# Mutating a nanobody against UPF0235 protein GX648_06580

The target was UPF0235 protein GX648_06580, from the TACK group.

Target sequence: MKINETKDGTTISIFVKPNSPKFKIEYDHEDIIVHSTEEPVKGKVNKEIIKEVGKLLGSKVEIISGLTSKQKVLLIINADKTDVEHTLKRAV

Starting nanobody, numbered sequentially rather than by an antibody scheme: EVQLVESGGGLVQTGGSLRLSCTASGSTVNFAQWGWYRQVPGTQYELVAGISPSGIPGYEDSVKGRFTISRDNAKNTLYLQMNSLKPEDTGMYYCAGFDVDEDDDSWGQGTQVTVSS

All structures here were computed, so every effect on binding is a prediction, not a measurement.

## 1. S54Q+F98L

When S54Q+F98L was introduced into the starting design, predicted binding declined sharply. The binder's Ser54, in CDR2, had hydrogen-bonded to target Glu62, while its Phe98, in CDR3, had lain against the target helix at Asn46, Lys47 and Ile50. Leucine may have covered that surface less well, but the mutant could not be placed reliably, and neither mutation was tested alone.

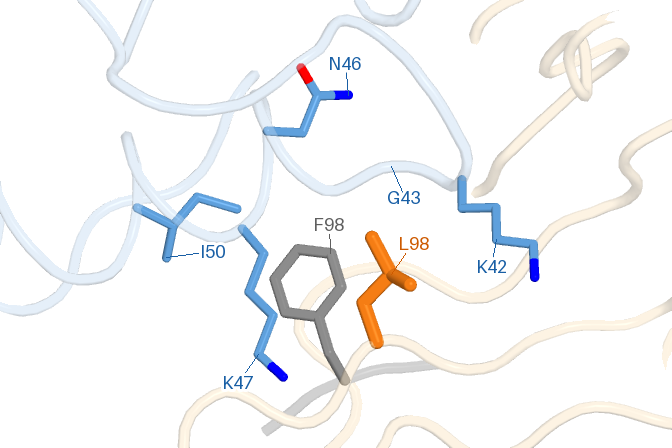
F98L near target Asn46, Lys47 and Ile50, with the old side chain gray, the new one orange and target residues blue. The close-ups each come from a single predicted structure, whose polar contacts are dashed; the text counts only contacts that most of the models share.

## 2. Q33P+F98L

The Q33P+F98L mutant, modelled with the target, was seemingly a far weaker binder than the starting design, with no dependable binding position. The binder's Gln33, in CDR1, had hydrogen-bonded to target Asn46 and touched target Leu67. Proline has no side-chain amide and constrains the backbone, which may have compounded the loss of the aromatic ring.

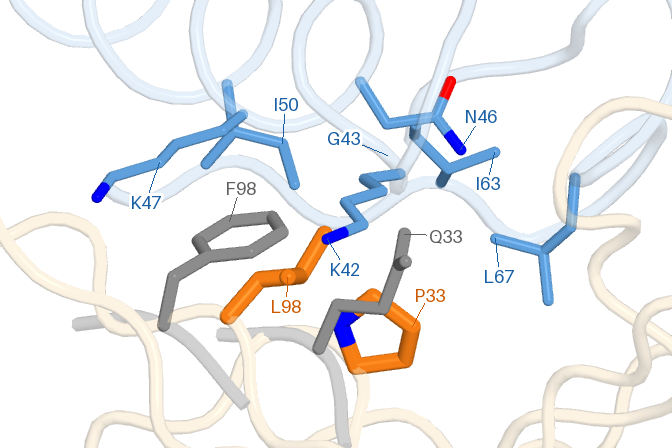
Q33P+F98L near target Asn46, Lys47, Ile50 and Leu67.

## 3. D103Q

Owing to D103Q, the predicted complex weakened. This CDR3 position kept its backbone hydrogen bond to target Lys47, but binder Phe98 lost contact with target Asn46. Removing a negative charge beside a lysine-bearing helix plausibly reduced the attraction.

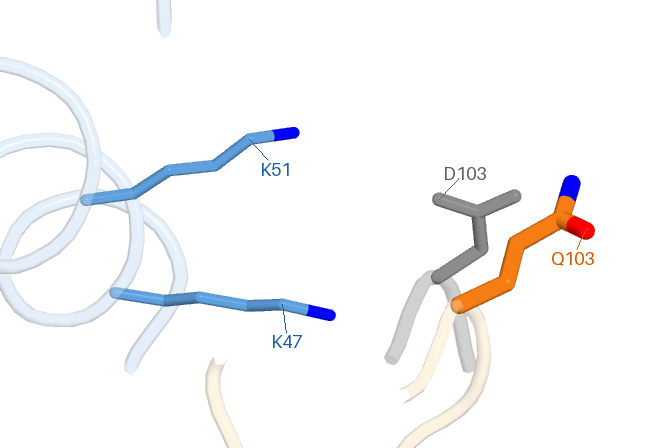
D103Q beside target Lys47 and Lys51.

## 4. P53G+D99N

With P53G+D99N added to the starting design, computed binding declined. Binder Pro53 had rested against target Glu62, which glycine only grazed, and binder residue 99 hardly reached target Lys47 in either form. Binder Tyr59 gained a backbone hydrogen bond to target Thr68, while binder Ala32 lost its contact with target Ile50. A looser CDR2 or the lost charge could have been responsible.

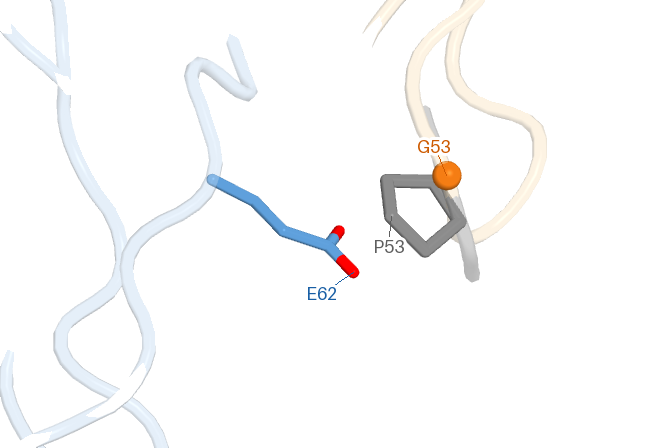
P53G next to target Glu62.

## 5. P53R+E102K

The modelled P53R+E102K mutant appeared to bind much more weakly, and its placement was uncertain. Binder Glu102 had made a backbone hydrogen bond to target Lys47, so reversing its charge may have caused repulsion. Arginine also replaced the compact proline ring that had met target Glu62.

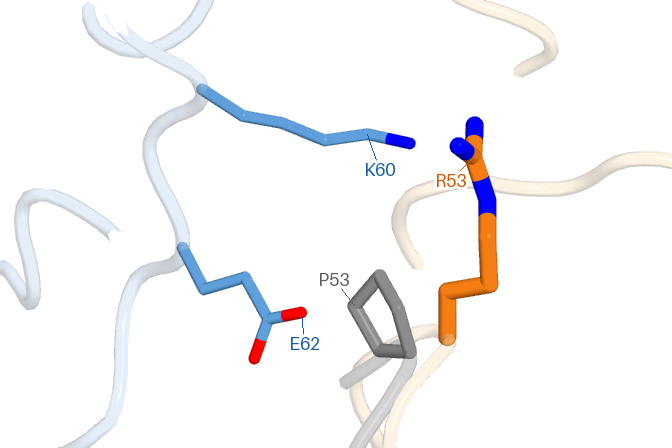
P53R near target Lys60 and Glu62.

## 6. Y59Q+D103E

After Y59Q+D103E, the predicted complex stayed about as strong as before, and the starting design remained the best design so far. Binder Tyr59 had only brushed target Thr68, and glutamine found no lasting partner. Binder Glu103 kept the backbone hydrogen bond to target Lys47. Set beside D103Q, this suggested that charge mattered more than side-chain length at that position.

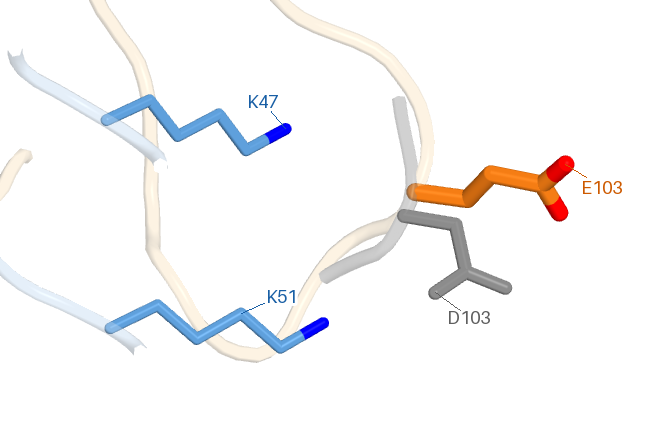
D103E beside target Lys47 and Lys51.

## 7. S52I+F98Q

When S52I+F98Q was introduced, predicted binding fell steeply, and no convincing complex emerged. Binder Ser52 had hydrogen-bonded to target Glu62, which an isoleucine side chain cannot do. In CDR3, glutamine put a polar group where phenylalanine had covered the target's nonpolar Ile50. Either mismatch could have contributed.

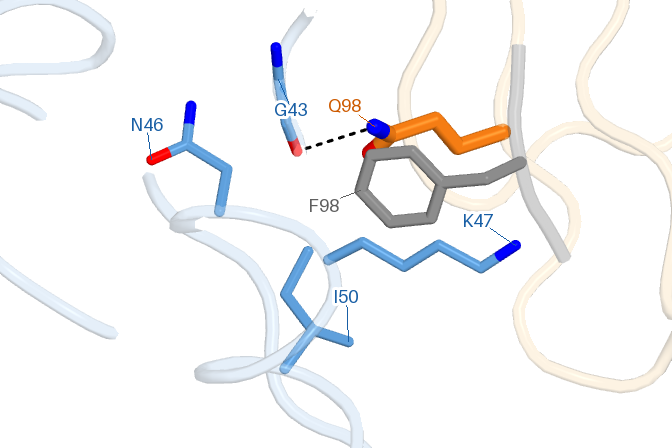
F98Q near target Asn46, Lys47 and Ile50.

## 8. S54Y+F98Q

The S54Y+F98Q mutant was modelled as a far weaker binder, without a trustworthy orientation. A bulky ring replaced the small serine bonded to target Glu62, and the binder's Phe98 was again removed from the target helix. Every mutant lacking that phenylalanine fared badly, although each carried a second mutation.

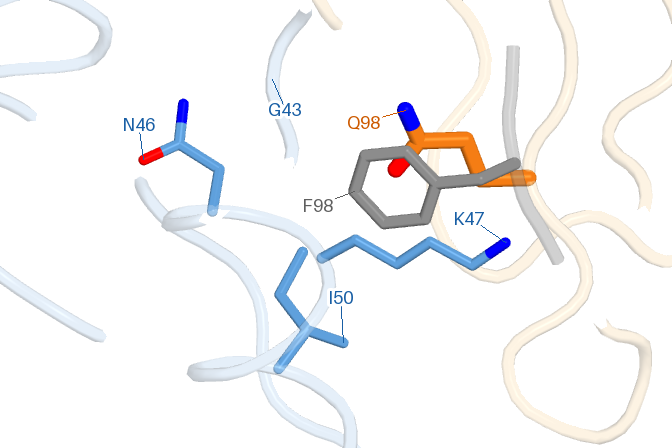
F98Q with target Gly43, Asn46, Lys47 and Ile50.

## 9. S54D+D99Q

Owing to S54D+D99Q, the computed complex weakened greatly and its geometry became unreliable. Aspartate at binder position 54 probably repelled target Glu62, to which serine had donated a hydrogen bond. Binder Asp99 had scarcely touched target Lys47, though losing its charge may also have mattered.

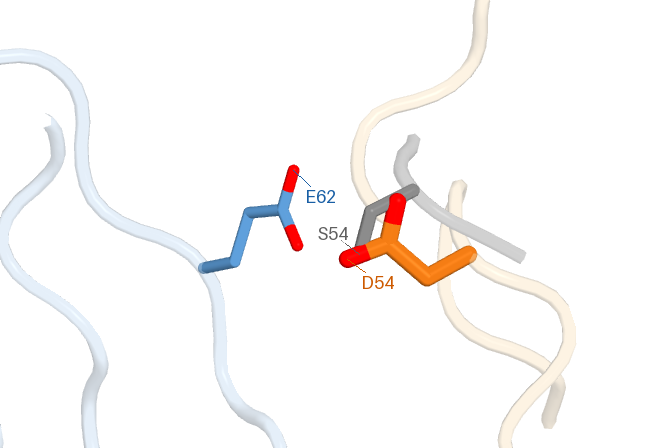
S54D next to target Glu62.

## 10. Q33F

When Q33F alone was introduced, predicted binding dropped sharply, leaving no credible arrangement of the complex. Binder Gln33 had combined a hydrogen bond to target Asn46 with packing against target Leu67. Phenylalanine could not supply that bond and may have been too bulky for the space.

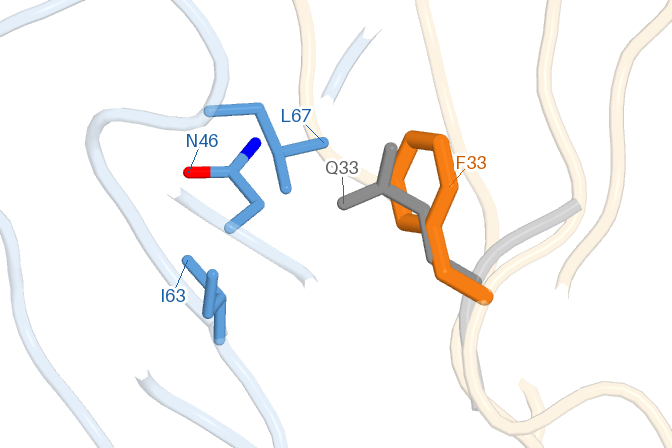
Q33F among target Asn46, Ile63 and Leu67.

## 11. P53V+I56G

The modelled P53V+I56G mutant seemed a much weaker binder and could not be positioned with confidence. Glycine removed the side chain that binder Ile56 had set against Ile64 on a target strand, and valine replaced the proline beside target Glu62. Both mutations may also have made CDR2 more flexible.

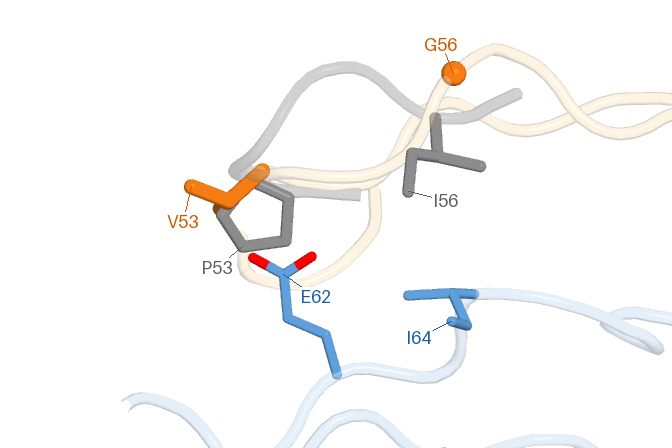
P53V+I56G near target Glu62 and Ile64.

## 12. S54R+I56Y

Owing to S54R+I56Y, the predicted complex strengthened, and this mutant replaced the start as the best design so far. Binder Arg54 kept the backbone hydrogen bond to target Glu62, lay against that residue and formed a salt bridge with it. Binder Tyr56 still contacted target Ile64, now with a broader side chain.

Elsewhere, binder Tyr59 gained a backbone hydrogen bond to target Thr68, and binder Gln44 lost contact with target Val41. Both the charge pair and the ring were plausible benefits, which this mutant alone could not separate.

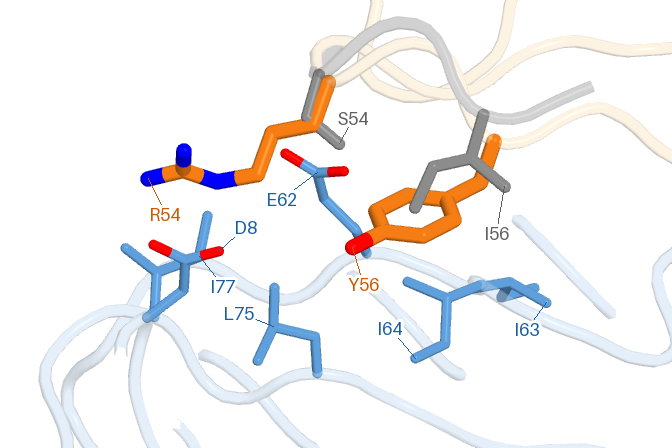
S54R+I56Y near target Asp8, Glu62, Ile64 and Leu75.

## 13. V100A

When V100A was introduced into the new best design, predicted binding declined. Binder Val100 had packed against Ile50 and Lys51 on the target helix, whereas alanine hardly reached either. The valine's branched side chain apparently supplied useful nonpolar contact.

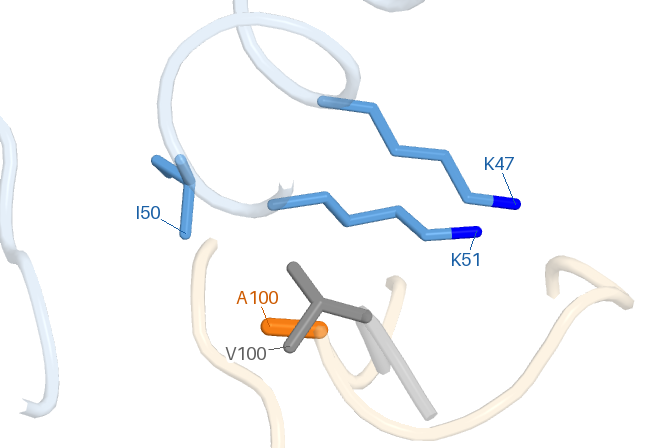
V100A beside target Lys47, Ile50 and Lys51.

## 14. S52R+Y56E

The S52R+Y56E mutant, as modelled, bound far more weakly than the best design so far and had no reliable placement. Binder Ser52 had sat against target Glu62 and hydrogen-bonded to it, perhaps leaving too little room for arginine despite its complementary charge. Glutamate meanwhile put a charge where binder Tyr56 had covered the target's hydrophobic Ile64.

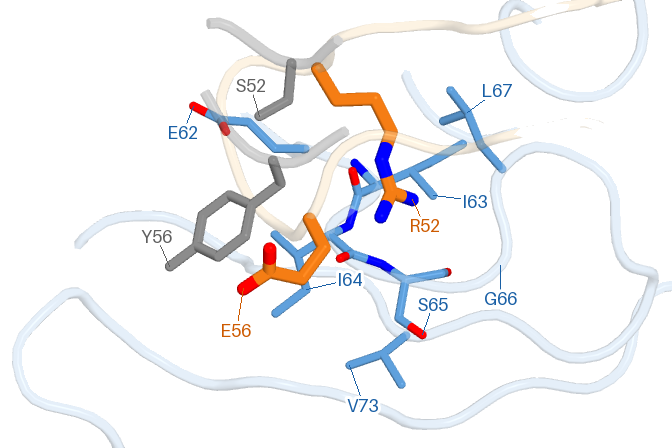
S52R+Y56E laid onto the earlier design's pose, near target Glu62, Ile64 and Leu67.

## 15. R54Y+D105E

With R54Y+D105E, the predicted complex weakened greatly. Binder Tyr54 touched target Asp8 and Glu62 and kept the backbone hydrogen bond, but lacked arginine's salt bridge. Binder Glu105 preserved aspartate's salt bridge to target Lys47.

New salt bridges joined binder Asp101 and Asp103 to target Lys60 and Lys51, respectively. However, the binder's Gln33 no longer packed against target Leu67, its Phe98 left target Asn46, and its Glu102 lost the backbone hydrogen bond to target Lys47. The extra charge pairs apparently could not make up for a disturbed fit.

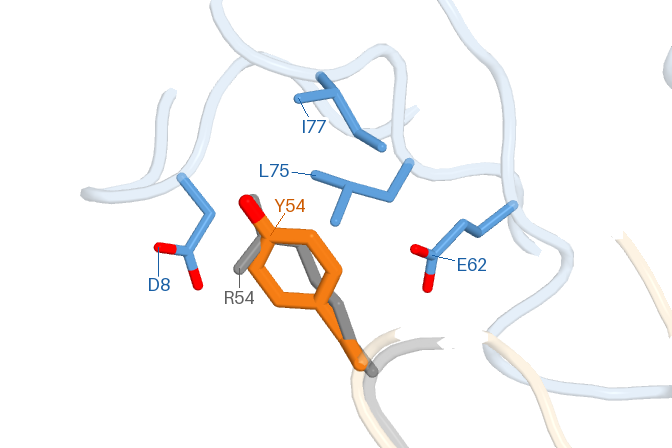
R54Y near target Asp8, Glu62, Leu75 and Ile77.

## 16. R54S

When R54S was introduced into the best design so far, predicted binding improved, and the mutation was carried forward. The restored binder Ser54 traded the salt bridge and packing with target Glu62 for a hydrogen bond, while keeping the backbone bond. The contacts alone did not explain the gain, though a short side chain may cost less to hold in place. The reversion left I56Y as the only difference from the start, pointing to tyrosine as the source of the earlier improvement.

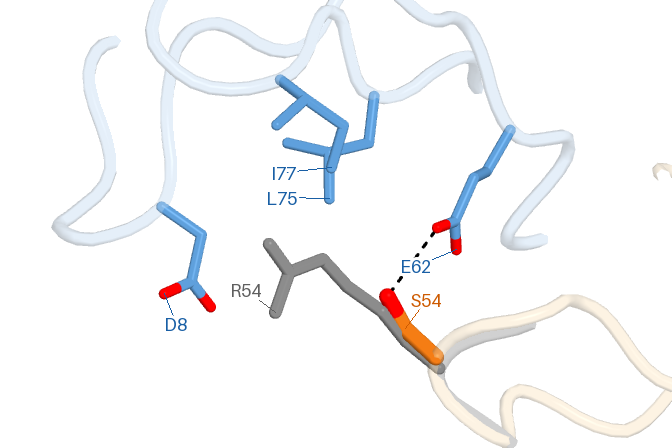
R54S near target Asp8, Glu62, Leu75 and Ile77.

## 17. G50T

Owing to G50T, the computed complex weakened, and the mutation was not kept. Binder Thr50 pressed against target Leu67, which glycine had only skimmed. However, binder Gln33 lost both its hydrogen bond to target Asn46 and its contact with target Leu67, and binder Leu47 parted from target Thr68. The added side chain seemingly displaced more useful interactions.

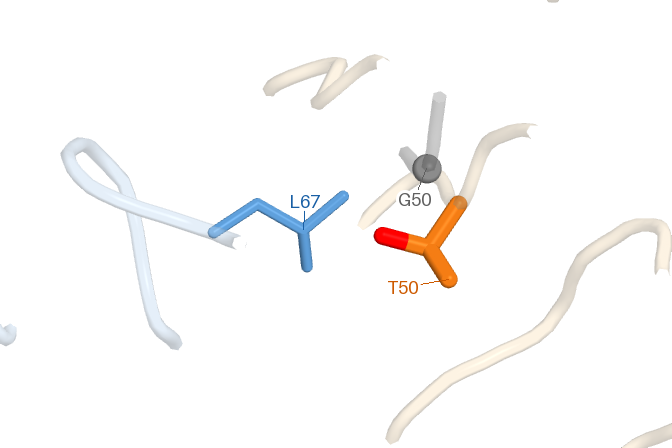
G50T beside target Leu67.

## The final design and what the target wants

The best design overall was mutant 16: EVQLVESGGGLVQTGGSLRLSCTASGSTVNFAQWGWYRQVPGTQYELVAGISPSGYPGYEDSVKGRFTISRDNAKNTLYLQMNSLKPEDTGMYYCAGFDVDEDDDSWGQGTQVTVSS

It differed from the start only by I56Y, yet was predicted to bind far better, with moderate confidence in the modelled interface. The ring presumably covered target Ile64 more effectively than isoleucine had.

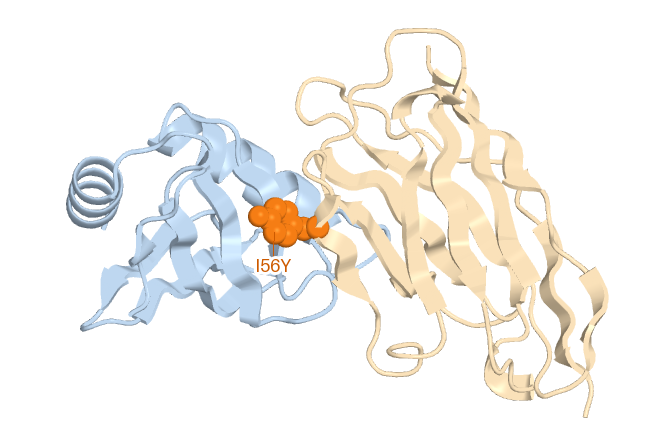
The whole final complex, with the target pale blue, the binder pale orange and the I56Y side chain as orange spheres.

Along the target's strand, the predictions favored tyrosine at binder position 56 against target Ile64, and small hydrogen-bonding serines at binder positions 52 and 54, flanking Pro53, against target Glu62. Along the helix, they favored the binder's nonpolar Phe98 and Val100 over target Ile50, its Gln33 amide beside target Asn46, and acidic binder residues at 102, 103 and 105 around target Lys47. The binder's framework aromatics Tyr37, Tyr45 and Trp107 contacted target Lys42 but were never varied.

Single mutations in the binder argued against phenylalanine at 33, added bulk at 50, a smaller side chain at 100 and loss of charge at 103, and placed arginine below serine at 54. Paired mutations suggested, less firmly, avoiding large residues at 52, acids at 54 or 56, a positive charge at 102, and replacement of Pro53 or Phe98.